Substitutions in an antibody Fv modelled against a Bacteroidota RNA-binding protein

The starting design is an antibody Fv that sits on a largely helical surface of an RNA-binding protein from Bacteroidota, with both variable domains making contact.

Target, possibly one domain of the protein: MKNTNRSFDAKSLKNILKSFVSQRSLQKGMTNVRVCNAWKDVMGENVFKYTTQIRFSRKTLFIGIKSAALGMELSYKTDIIIKKMNTHLNGDYVNKIIIR

Starting design: VH: DVQLQESGPSLVKPSQTLSLTCSVTGDSITSRGWSWIRKFPGNRLEYMGFVSSKGTTYYNPSLKSRISITRDTSKNQYYLDLNSVTTEDTATYYCANLLLDYWGQGTLVTVSA VL: DIVLTQSPATLSVTPGNSVSLSCRASQSISDVLHWYQQKSHESPRLLIKYASDRMSGIPSRFSGSGSGTDFTLSINSVETEDFGMYFCQQSRTLPLTFGGGTKLEIK

Predicted starting complex, target first:
């Protein structure tokens, strides 16, 4: 039985690949936003208010905290915070948190 | 809801070790960090150090050779040991959480011959 | 260590009048400064965190301001229950340090 596949037009294949790459880029951008917003949602207003930096790259969340006392408190809880973040996000997005 | 209470001797002789207990209720001592602070005659407050939620410690450099902070998670207590005390260590000693929003009532320890 | 200098050492006031207490840091601590009240035979009570954030249950007559090195605690219309010691405390860097205190007393 012959398979009656239509050949891809070169322009049509290029457009499909551009759409796929664009969708993946949007998902990565949305993932970064979701992770940064999850910090506020998980930690609450009282911690978020004193957070000076939130940056996410390569499954590592970088957090600036203006209080040395609060920063030290949080730095010893990163295992728990990672679990709460990933539960909130429904996936294994965060592997490491660095508090500065 | 979190309550802290200091206990221990009120009188310690020079060169001995001052040993205090902080009993914590309303929270597990593994949930956050816990501190010791003292207030000298004349109202000067000094931050002494903490034990973290994971049991690691920080000591004020002014005390580092003399201070030890430990904990017993089964009793929900943490402890201060201050070695080689002098009369200059006479103070009211407070336990508190690391963020210093919950404090014990304080206990006066006098160092005297 | 960061030195916190409180002034005046003693502040005499007639109830109903308003006062301001000063705390100055030896270097910038951003707004990471907290205010405590301690009455006779009591433990310190946190009034204001991060220069201006009043704790729950603290009367609105208490307010804080400042950033960097200069901080002020203001008490509008002082009440008799407000008399006692007031301390500032910084958490910007370790070791945590306290000011020398201001005694608020009845005139």
């Amino acid at each position: 039985m012959k398979n009656t596949n239509r050949s891809f037009d070169a322009k049509s294949l290029k457009n499909i690949l551009k759409s796929f790459v664009s969708q993946r880029s949007l998902q990565k951008g949305m993932t970064n936003v979701r992770v940064c917003n999850a910090w506020k949602d998980v930690m609450g207003e009282n911690v978020f208010k004193y957070t000076t930096q939130i940056r996410f790259s390569r499954k590592t969340l970088f957090i600036g905290i203006k209080s040395a006392a609060l920063g030290m408190e949080l730095s010893y809880k990163t295992d728990i915070i990672i679990k709460k973040m990933n539960t909130h996000l429904n996936g294994d997005y965060v592997n490491k948190i660095i508090i500065r | 809801d979190v309550q802290l209470q200091e206990s221990g001797p009120s009188l310690v002789k020079p060169s001995q070790t001052l040993s205090l207990t902080c009993s914590v209720t309303g929270d597990s001592i593994t949930s956050r960090g816990w501190s010791w602070i003292r207030k000298f005659p004349g109202n000067r407050l000094e931050y002494m150090g903490f034990v973290s939620s994971k049991g690691t410690t920080y000591y004020n450099p002014s005390l580092k050779s003399r201070i030890s902070i430990t904990r017993d998670t089964s009793k929900n207590q943490y402890y201060l040991d201050l070695n080689s005390v002098t009369t200059e260590d006479t103070a009211t000693y407070y336990c508190a959480n690391l963020l210093l929003d919950y404090w014990g009532q304080g206990t006066l320890v006098t160092v005297s011959a | 260590d960061i030195v916190l200098t409180q002034s005046p050492a003693t502040l005499s006031v007639t109830p109903g009048n308003s006062v301001s207490l000063s705390c100055r840091a030896s270097q910038s601590i951003s707004d990471v400064l907290h205010w405590y009240q301690q009455k006779s035979h009591e433990s310190p009570r946190l009034l204001i965190k991060y220069a201006s954030d009043r704790m729950s249950g603290i009367p609105s007559r208490f307010s804080g301001s400042g950033s960097g090195t200069d901080f002020t605690l203001s008490i509008n219309s002082v009440e008799t229950e407000d008399f006692g010691m007031y301390f500032c405390q910084q958490s910007r860097t370790l070791p945590l340090t306290f000011g020398g205190g201001t005694k608020l007393e009845i005139k």

Numbering is sequential along each chain. H: and L: mark the heavy and light chains, and unprefixed residues belong to the target. All structures and binding effects are model predictions, and experiments might show otherwise.

The heavy chain covers the helix from Ala69 to Asp79. CDR-H1 hydrogen-bonds through its backbone to Glu73 and Lys77, CDR-H2 rests against Met72 and Tyr76 and forms a salt bridge with Asp79, and CDR-H3 lies on Ala69, Leu70 and Glu73. The light chain covers Lys66 through Ala69 and reaches Lys49 and Tyr50 on another helix, pairing L:Asp31 with Lys66 and L:Asp53 with Lys49. Each variant is made from, and compared with, the working design, meaning the best one so far.

The H:Gly33Ala variant has higher predicted affinity than the starting design and becomes the working design. This CDR-H1 position keeps its backbone hydrogen bond to Glu73. Nearby, H:Leu98 gains contact with Ala69, while H:Thr56 draws away from Tyr76. Alanine is less flexible than glycine, so it may steady the loop in a shape that suits the helix.

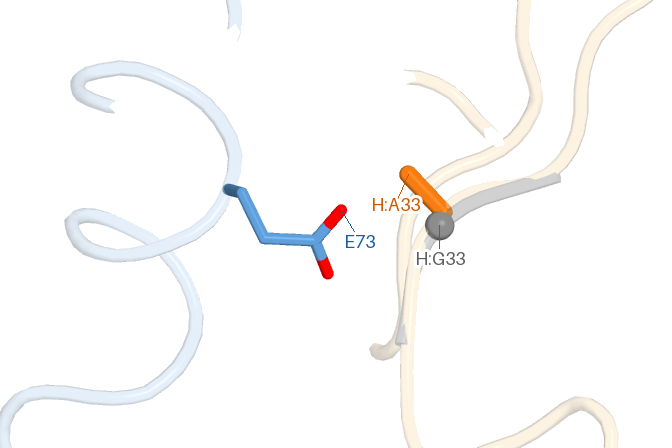
H:Gly33Ala beside Glu73, with the old side chain in gray, the new one in orange and target residues in blue. Each close-up shows one of several predicted models, with close polar atoms joined by dashes; the description keeps to bonds found in a majority of the models.

As a result of H:Ser53His, predicted affinity is lost. The CDR-H2 serine only grazes Tyr76 and Lys77, whereas histidine presses against both and hydrogen-bonds to the Tyr76 backbone. However, neighboring H:Lys54 no longer packs against Tyr76. The ring may gain its contacts at the expense of the loop's existing fit.

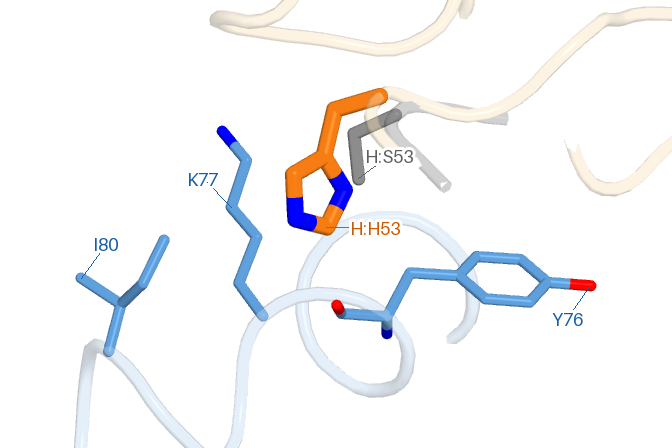
H:Ser53His with Tyr76, Lys77 and Ile80.

The pair L:Tyr50Asn/L:Arg92Lys is strongly unfavorable for modelled binding. In CDR-L2, the tyrosine spans target Tyr50, Lys66 and Ser67, but asparagine retains only Tyr50, to which it adds a hydrogen bond. In CDR-L3, lysine preserves the charge of arginine without its hydrogen bond to the Lys66 backbone. H:Phe50 also loses a contact it has with Tyr76 in the working design. Both substitutions loosen the hold on Lys66, and their shares of the loss cannot be separated.

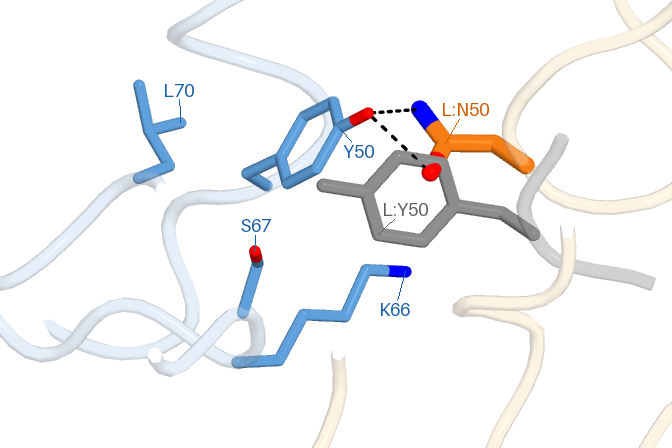
L:Tyr50Asn with target Tyr50, Lys66, Ser67 and Leu70.

The L:Arg92Val variant is expected to bind more weakly than the working design. Valine is short, has no side-chain donor and only brushes Lys66 and Ala68, so the bond to the Lys66 backbone disappears. A new hydrogen bond from L:Ser91 to Ser67 apparently does not compensate.

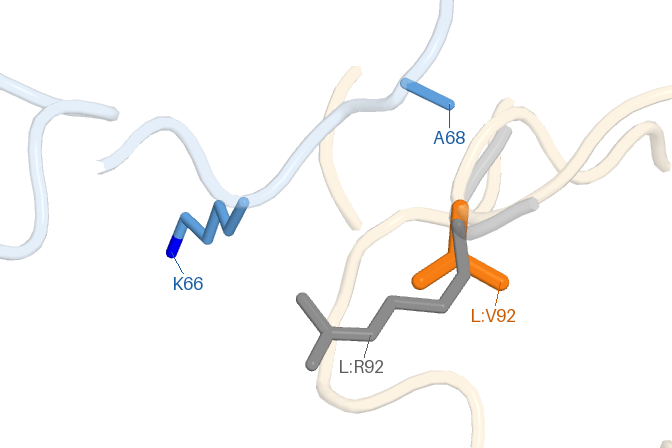
L:Arg92Val with Lys66 and Ala68.

With H:Arg32Gln, a large amount of predicted affinity is lost. Both the old and new CDR-H1 residues make only marginal contact with Glu73 and Lys77, so the contacts do not explain the drop. Arginine might attract Glu73 at a distance or support the shape of its own loop.

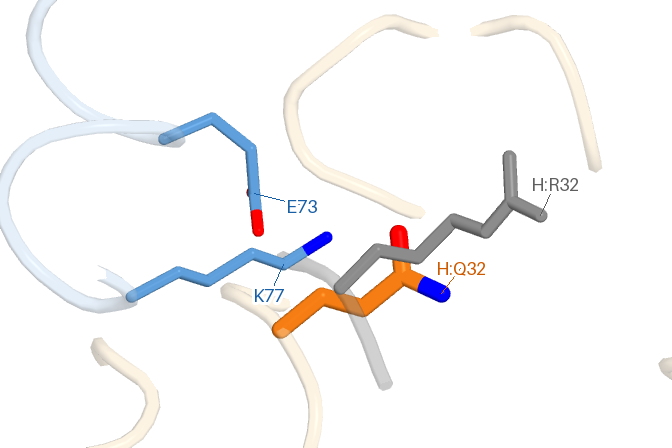
H:Arg32Gln with Glu73 and Lys77.

H:Ser52Lys is highly unfavorable in the model. Lysine lies against Tyr76 as serine does, but H:Phe50 and H:Lys54 both lose that ring, and the salt bridge from H:Lys54 to Asp79 breaks. Contacts appear between H:Leu98 and Met72 and between the L:Ser91 backbone and Ser67. A long, charged side chain seems to disturb the arrangement of CDR-H2 around Tyr76.

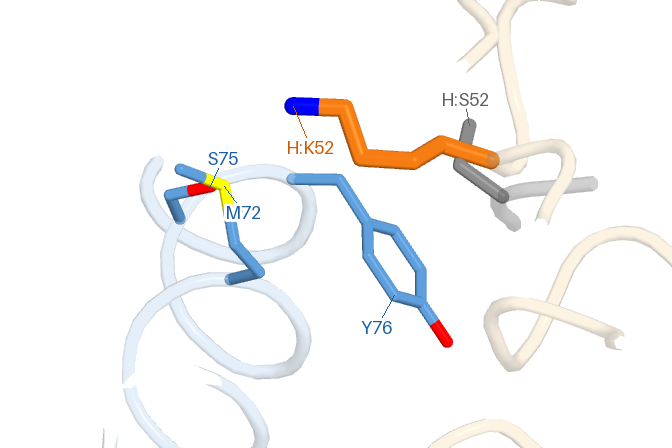
H:Ser52Lys with Met72, Ser75 and Tyr76.

The predicted affinity of the L:Thr93Leu variant is about the same as that of the working design, which is retained. Threonine and leucine alike scarcely reach Ala68 from this CDR-L3 position, so the added hydrophobic surface probably finds little to cover.

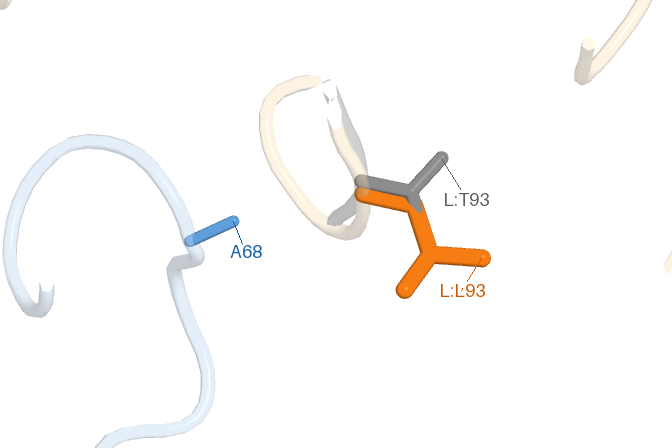
L:Thr93Leu with Ala68.

As a result of H:Ser52Ile, modelled affinity falls sharply. Isoleucine maintains the contact with Tyr76, but H:Phe50 again parts from that residue. Since an uncharged replacement also fares badly, bulk is a likelier shared cause than charge.

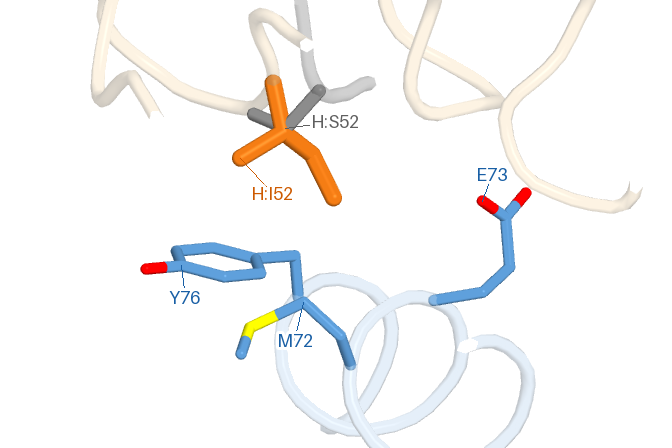
H:Ser52Ile with Met72, Glu73 and Tyr76.

L:Leu94Met is favorable for predicted binding and is carried forward. Leucine at this CDR-L3 position sits at the fringe of Ala68 and Met72, whereas methionine packs against Met72. Its longer, unbranched side chain plausibly reaches a nonpolar surface that leucine cannot, and no other contact is given up.

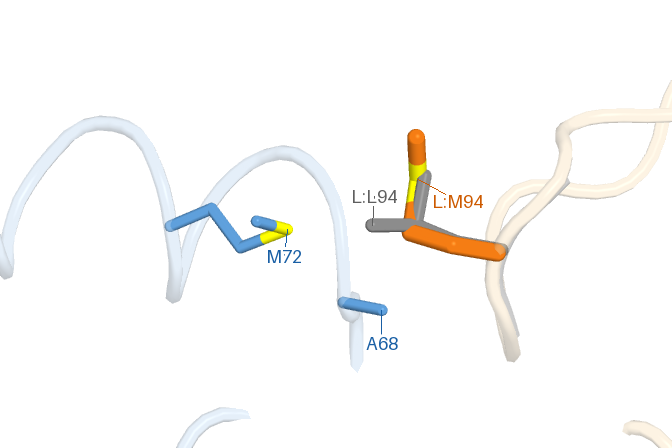
L:Leu94Met with Ala68 and Met72.

The L:Leu96Val variant is expected to bind about as well as the working design and is not adopted. In this comparison, both CDR-L3 side chains touch Ala69 only lightly. L:Met94 gains contact with Ala69, perhaps offsetting the smaller size of valine.

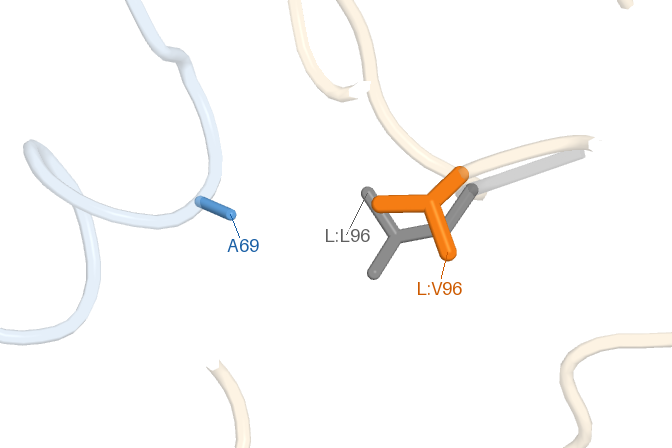
L:Leu96Val with Ala69.

Through H:Thr56Ala/L:Asp53Glu, predicted affinity is gained, and both substitutions enter the working design. In CDR-H2, alanine settles against Tyr76, which threonine had been only skimming. In CDR-L2, glutamate preserves the salt bridge to Lys49 and the hydrogen bond to target Tyr50, and also packs against that tyrosine. A smaller residue may allow a closer approach at one site while an extra methylene adds surface at the other, but neither is tested alone.

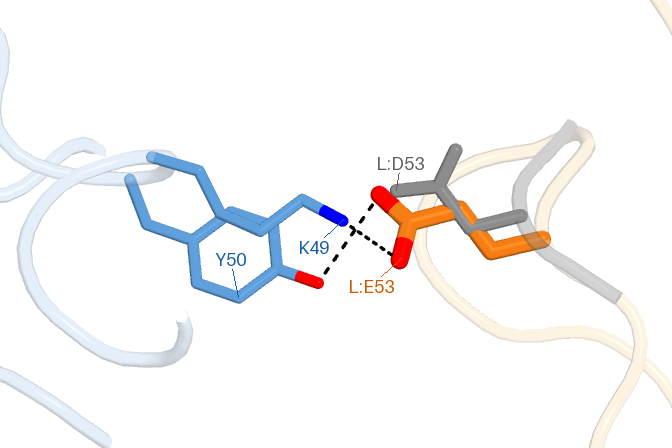
L:Asp53Glu with Lys49 and target Tyr50.

H:Ser52Phe is unfavorable for computed binding. The ring contacts Glu73 as well as Tyr76, but H:Leu98 loses Glu73 and H:Lys54 loses Tyr76. Like lysine and isoleucine, phenylalanine appears to displace its neighbors. Its penalty is milder than theirs, although in a different working design, so size alone does not set the cost.

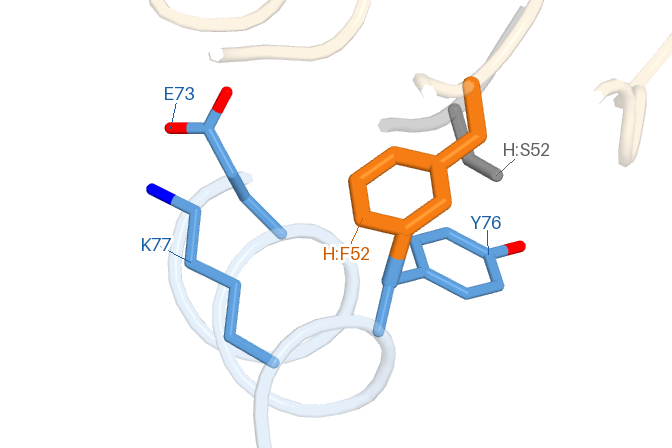
H:Ser52Phe with Glu73, Tyr76 and Lys77.

The L:Tyr50Ile variant has lower predicted affinity than the working design. Isoleucine still meets target Tyr50 but not Lys66 or Ser67. L:Glu53 loses both its hydrogen bond and its packing with Tyr50 and leans onto Lys49. New contacts from H:Tyr58 to Met72 and from the L:Ser91 backbone to Ser67 do not make up the difference. As with asparagine, the replacement seems to lack the reach of the aromatic ring.

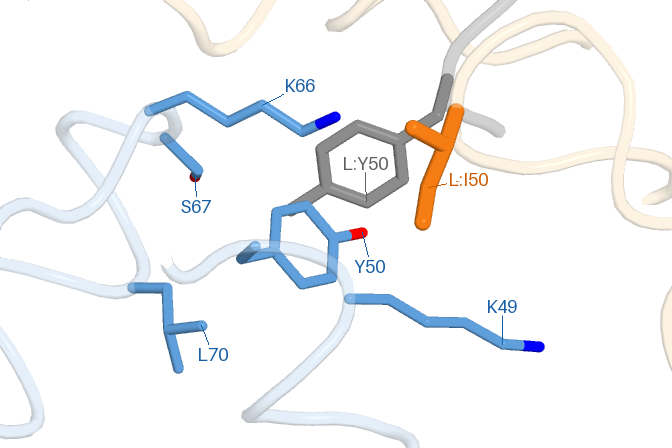
L:Tyr50Ile with Lys49, target Tyr50, Lys66, Ser67 and Leu70.

As a result of L:Arg92Gln/L:Thr93Trp, much predicted affinity is lost. Glutamine can donate hydrogen bonds, yet it does not reproduce the one to the Lys66 backbone. Tryptophan, despite its size, makes only the same glancing contact with Ala68 as threonine. The missing bond probably contributes, but a cost from tryptophan cannot be excluded.

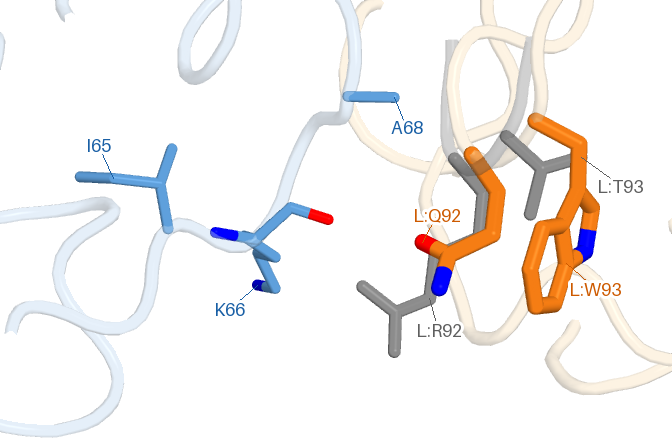
L:Arg92Gln/L:Thr93Trp with Ile65, Lys66 and Ala68.

The pair H:Arg32His/L:Arg92Gln is unfavorable for predicted binding. Histidine forms a hydrogen bond to Glu73 that H:Arg32 does not, while glutamine again leaves the Lys66 backbone unengaged. The decline is smaller than in the previous variant. This could reflect help from histidine or the absence of tryptophan, and the comparison cannot distinguish the two.

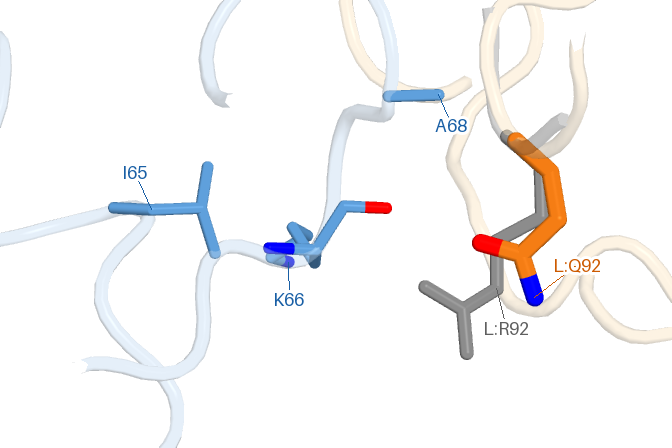
L:Arg92Gln with Ile65, Lys66 and Ala68.

The L:Ser91His variant is expected to bind less tightly than the working design. This CDR-L3 position keeps its backbone-to-backbone hydrogen bond with Ala68, adds a backbone hydrogen bond to Ser67 and gains packing against Ala69. The contacts therefore do not account for the result, though fitting a polar ring so near the target's main chain may carry a cost.

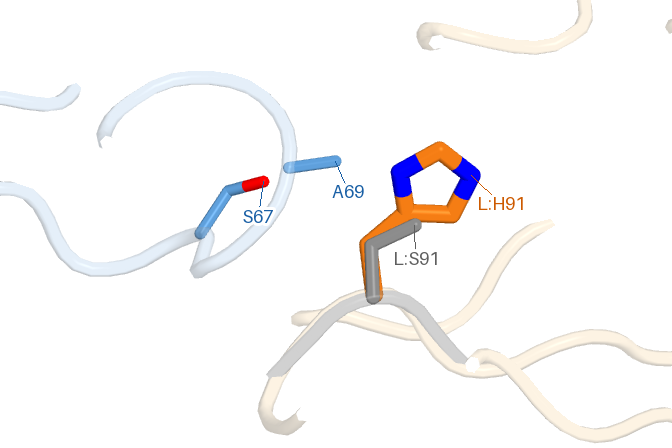
L:Ser91His with Ser67 and Ala69.

The best design overall carries H:Gly33Ala/H:Thr56Ala/L:Asp53Glu/L:Leu94Met. Its predicted binding is far better than that of the starting design, and its interface is modelled with confidence.

Final design: VH: DVQLQESGPSLVKPSQTLSLTCSVTGDSITSRAWSWIRKFPGNRLEYMGFVSSKGATYYNPSLKSRISITRDTSKNQYYLDLNSVTTEDTATYYCANLLLDYWGQGTLVTVSA VL: DIVLTQSPATLSVTPGNSVSLSCRASQSISDVLHWYQQKSHESPRLLIKYASERMSGIPSRFSGSGSGTDFTLSINSVETEDFGMYFCQQSRTMPLTFGGGTKLEIK

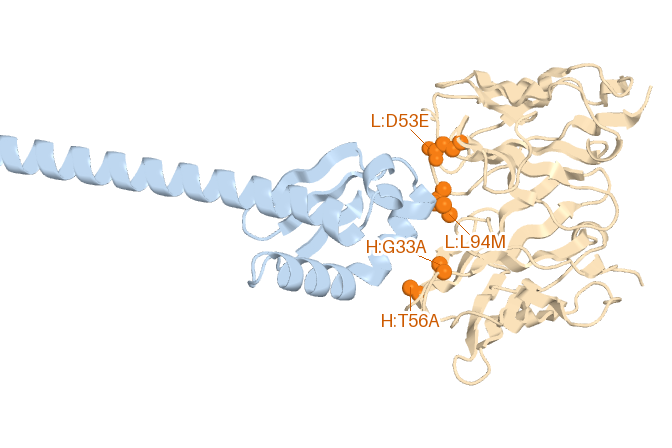
The whole final complex, with the target in pale blue, the binder in pale orange and side chains that differ from the start as orange spheres.

Along the helix from Ala69 to Asp79, the predictions favor a close fit with small residues at key positions. Alanine is preferred to glycine at H:33, whose backbone bonds to Glu73. Tyr76 is best met by H:Phe50, H:Lys54 and a small serine at H:52, with the lysine also pairing with Asp79. Serine is preferred to histidine at H:53, and alanine at H:56 is favored in combination with glutamate at L:53. Met72 suits a long, flexible, nonpolar side chain at L:94, while H:Leu98 and H:Leu99 cover Ala69 and Leu70 throughout the gains. Arginine is favored over glutamine at H:32 despite its sparse contacts.

On the light-chain side, the predictions favor tyrosine at L:50 to span target Tyr50, Lys66 and Ser67, arginine at L:92 to reach the Lys66 backbone, and serine at L:91 beside Ala68. The final design also keeps acidic residues at L:31 and L:53, opposite Lys66 and Lys49. Leucine at L:93 and valine at L:96 are tolerated without benefit. The changes to avoid in these models are larger side chains at H:52, H:53 and L:91, and the removal of L:Tyr50 or L:Arg92. Added contacts alone are a poor guide, especially when neighboring residues lose theirs.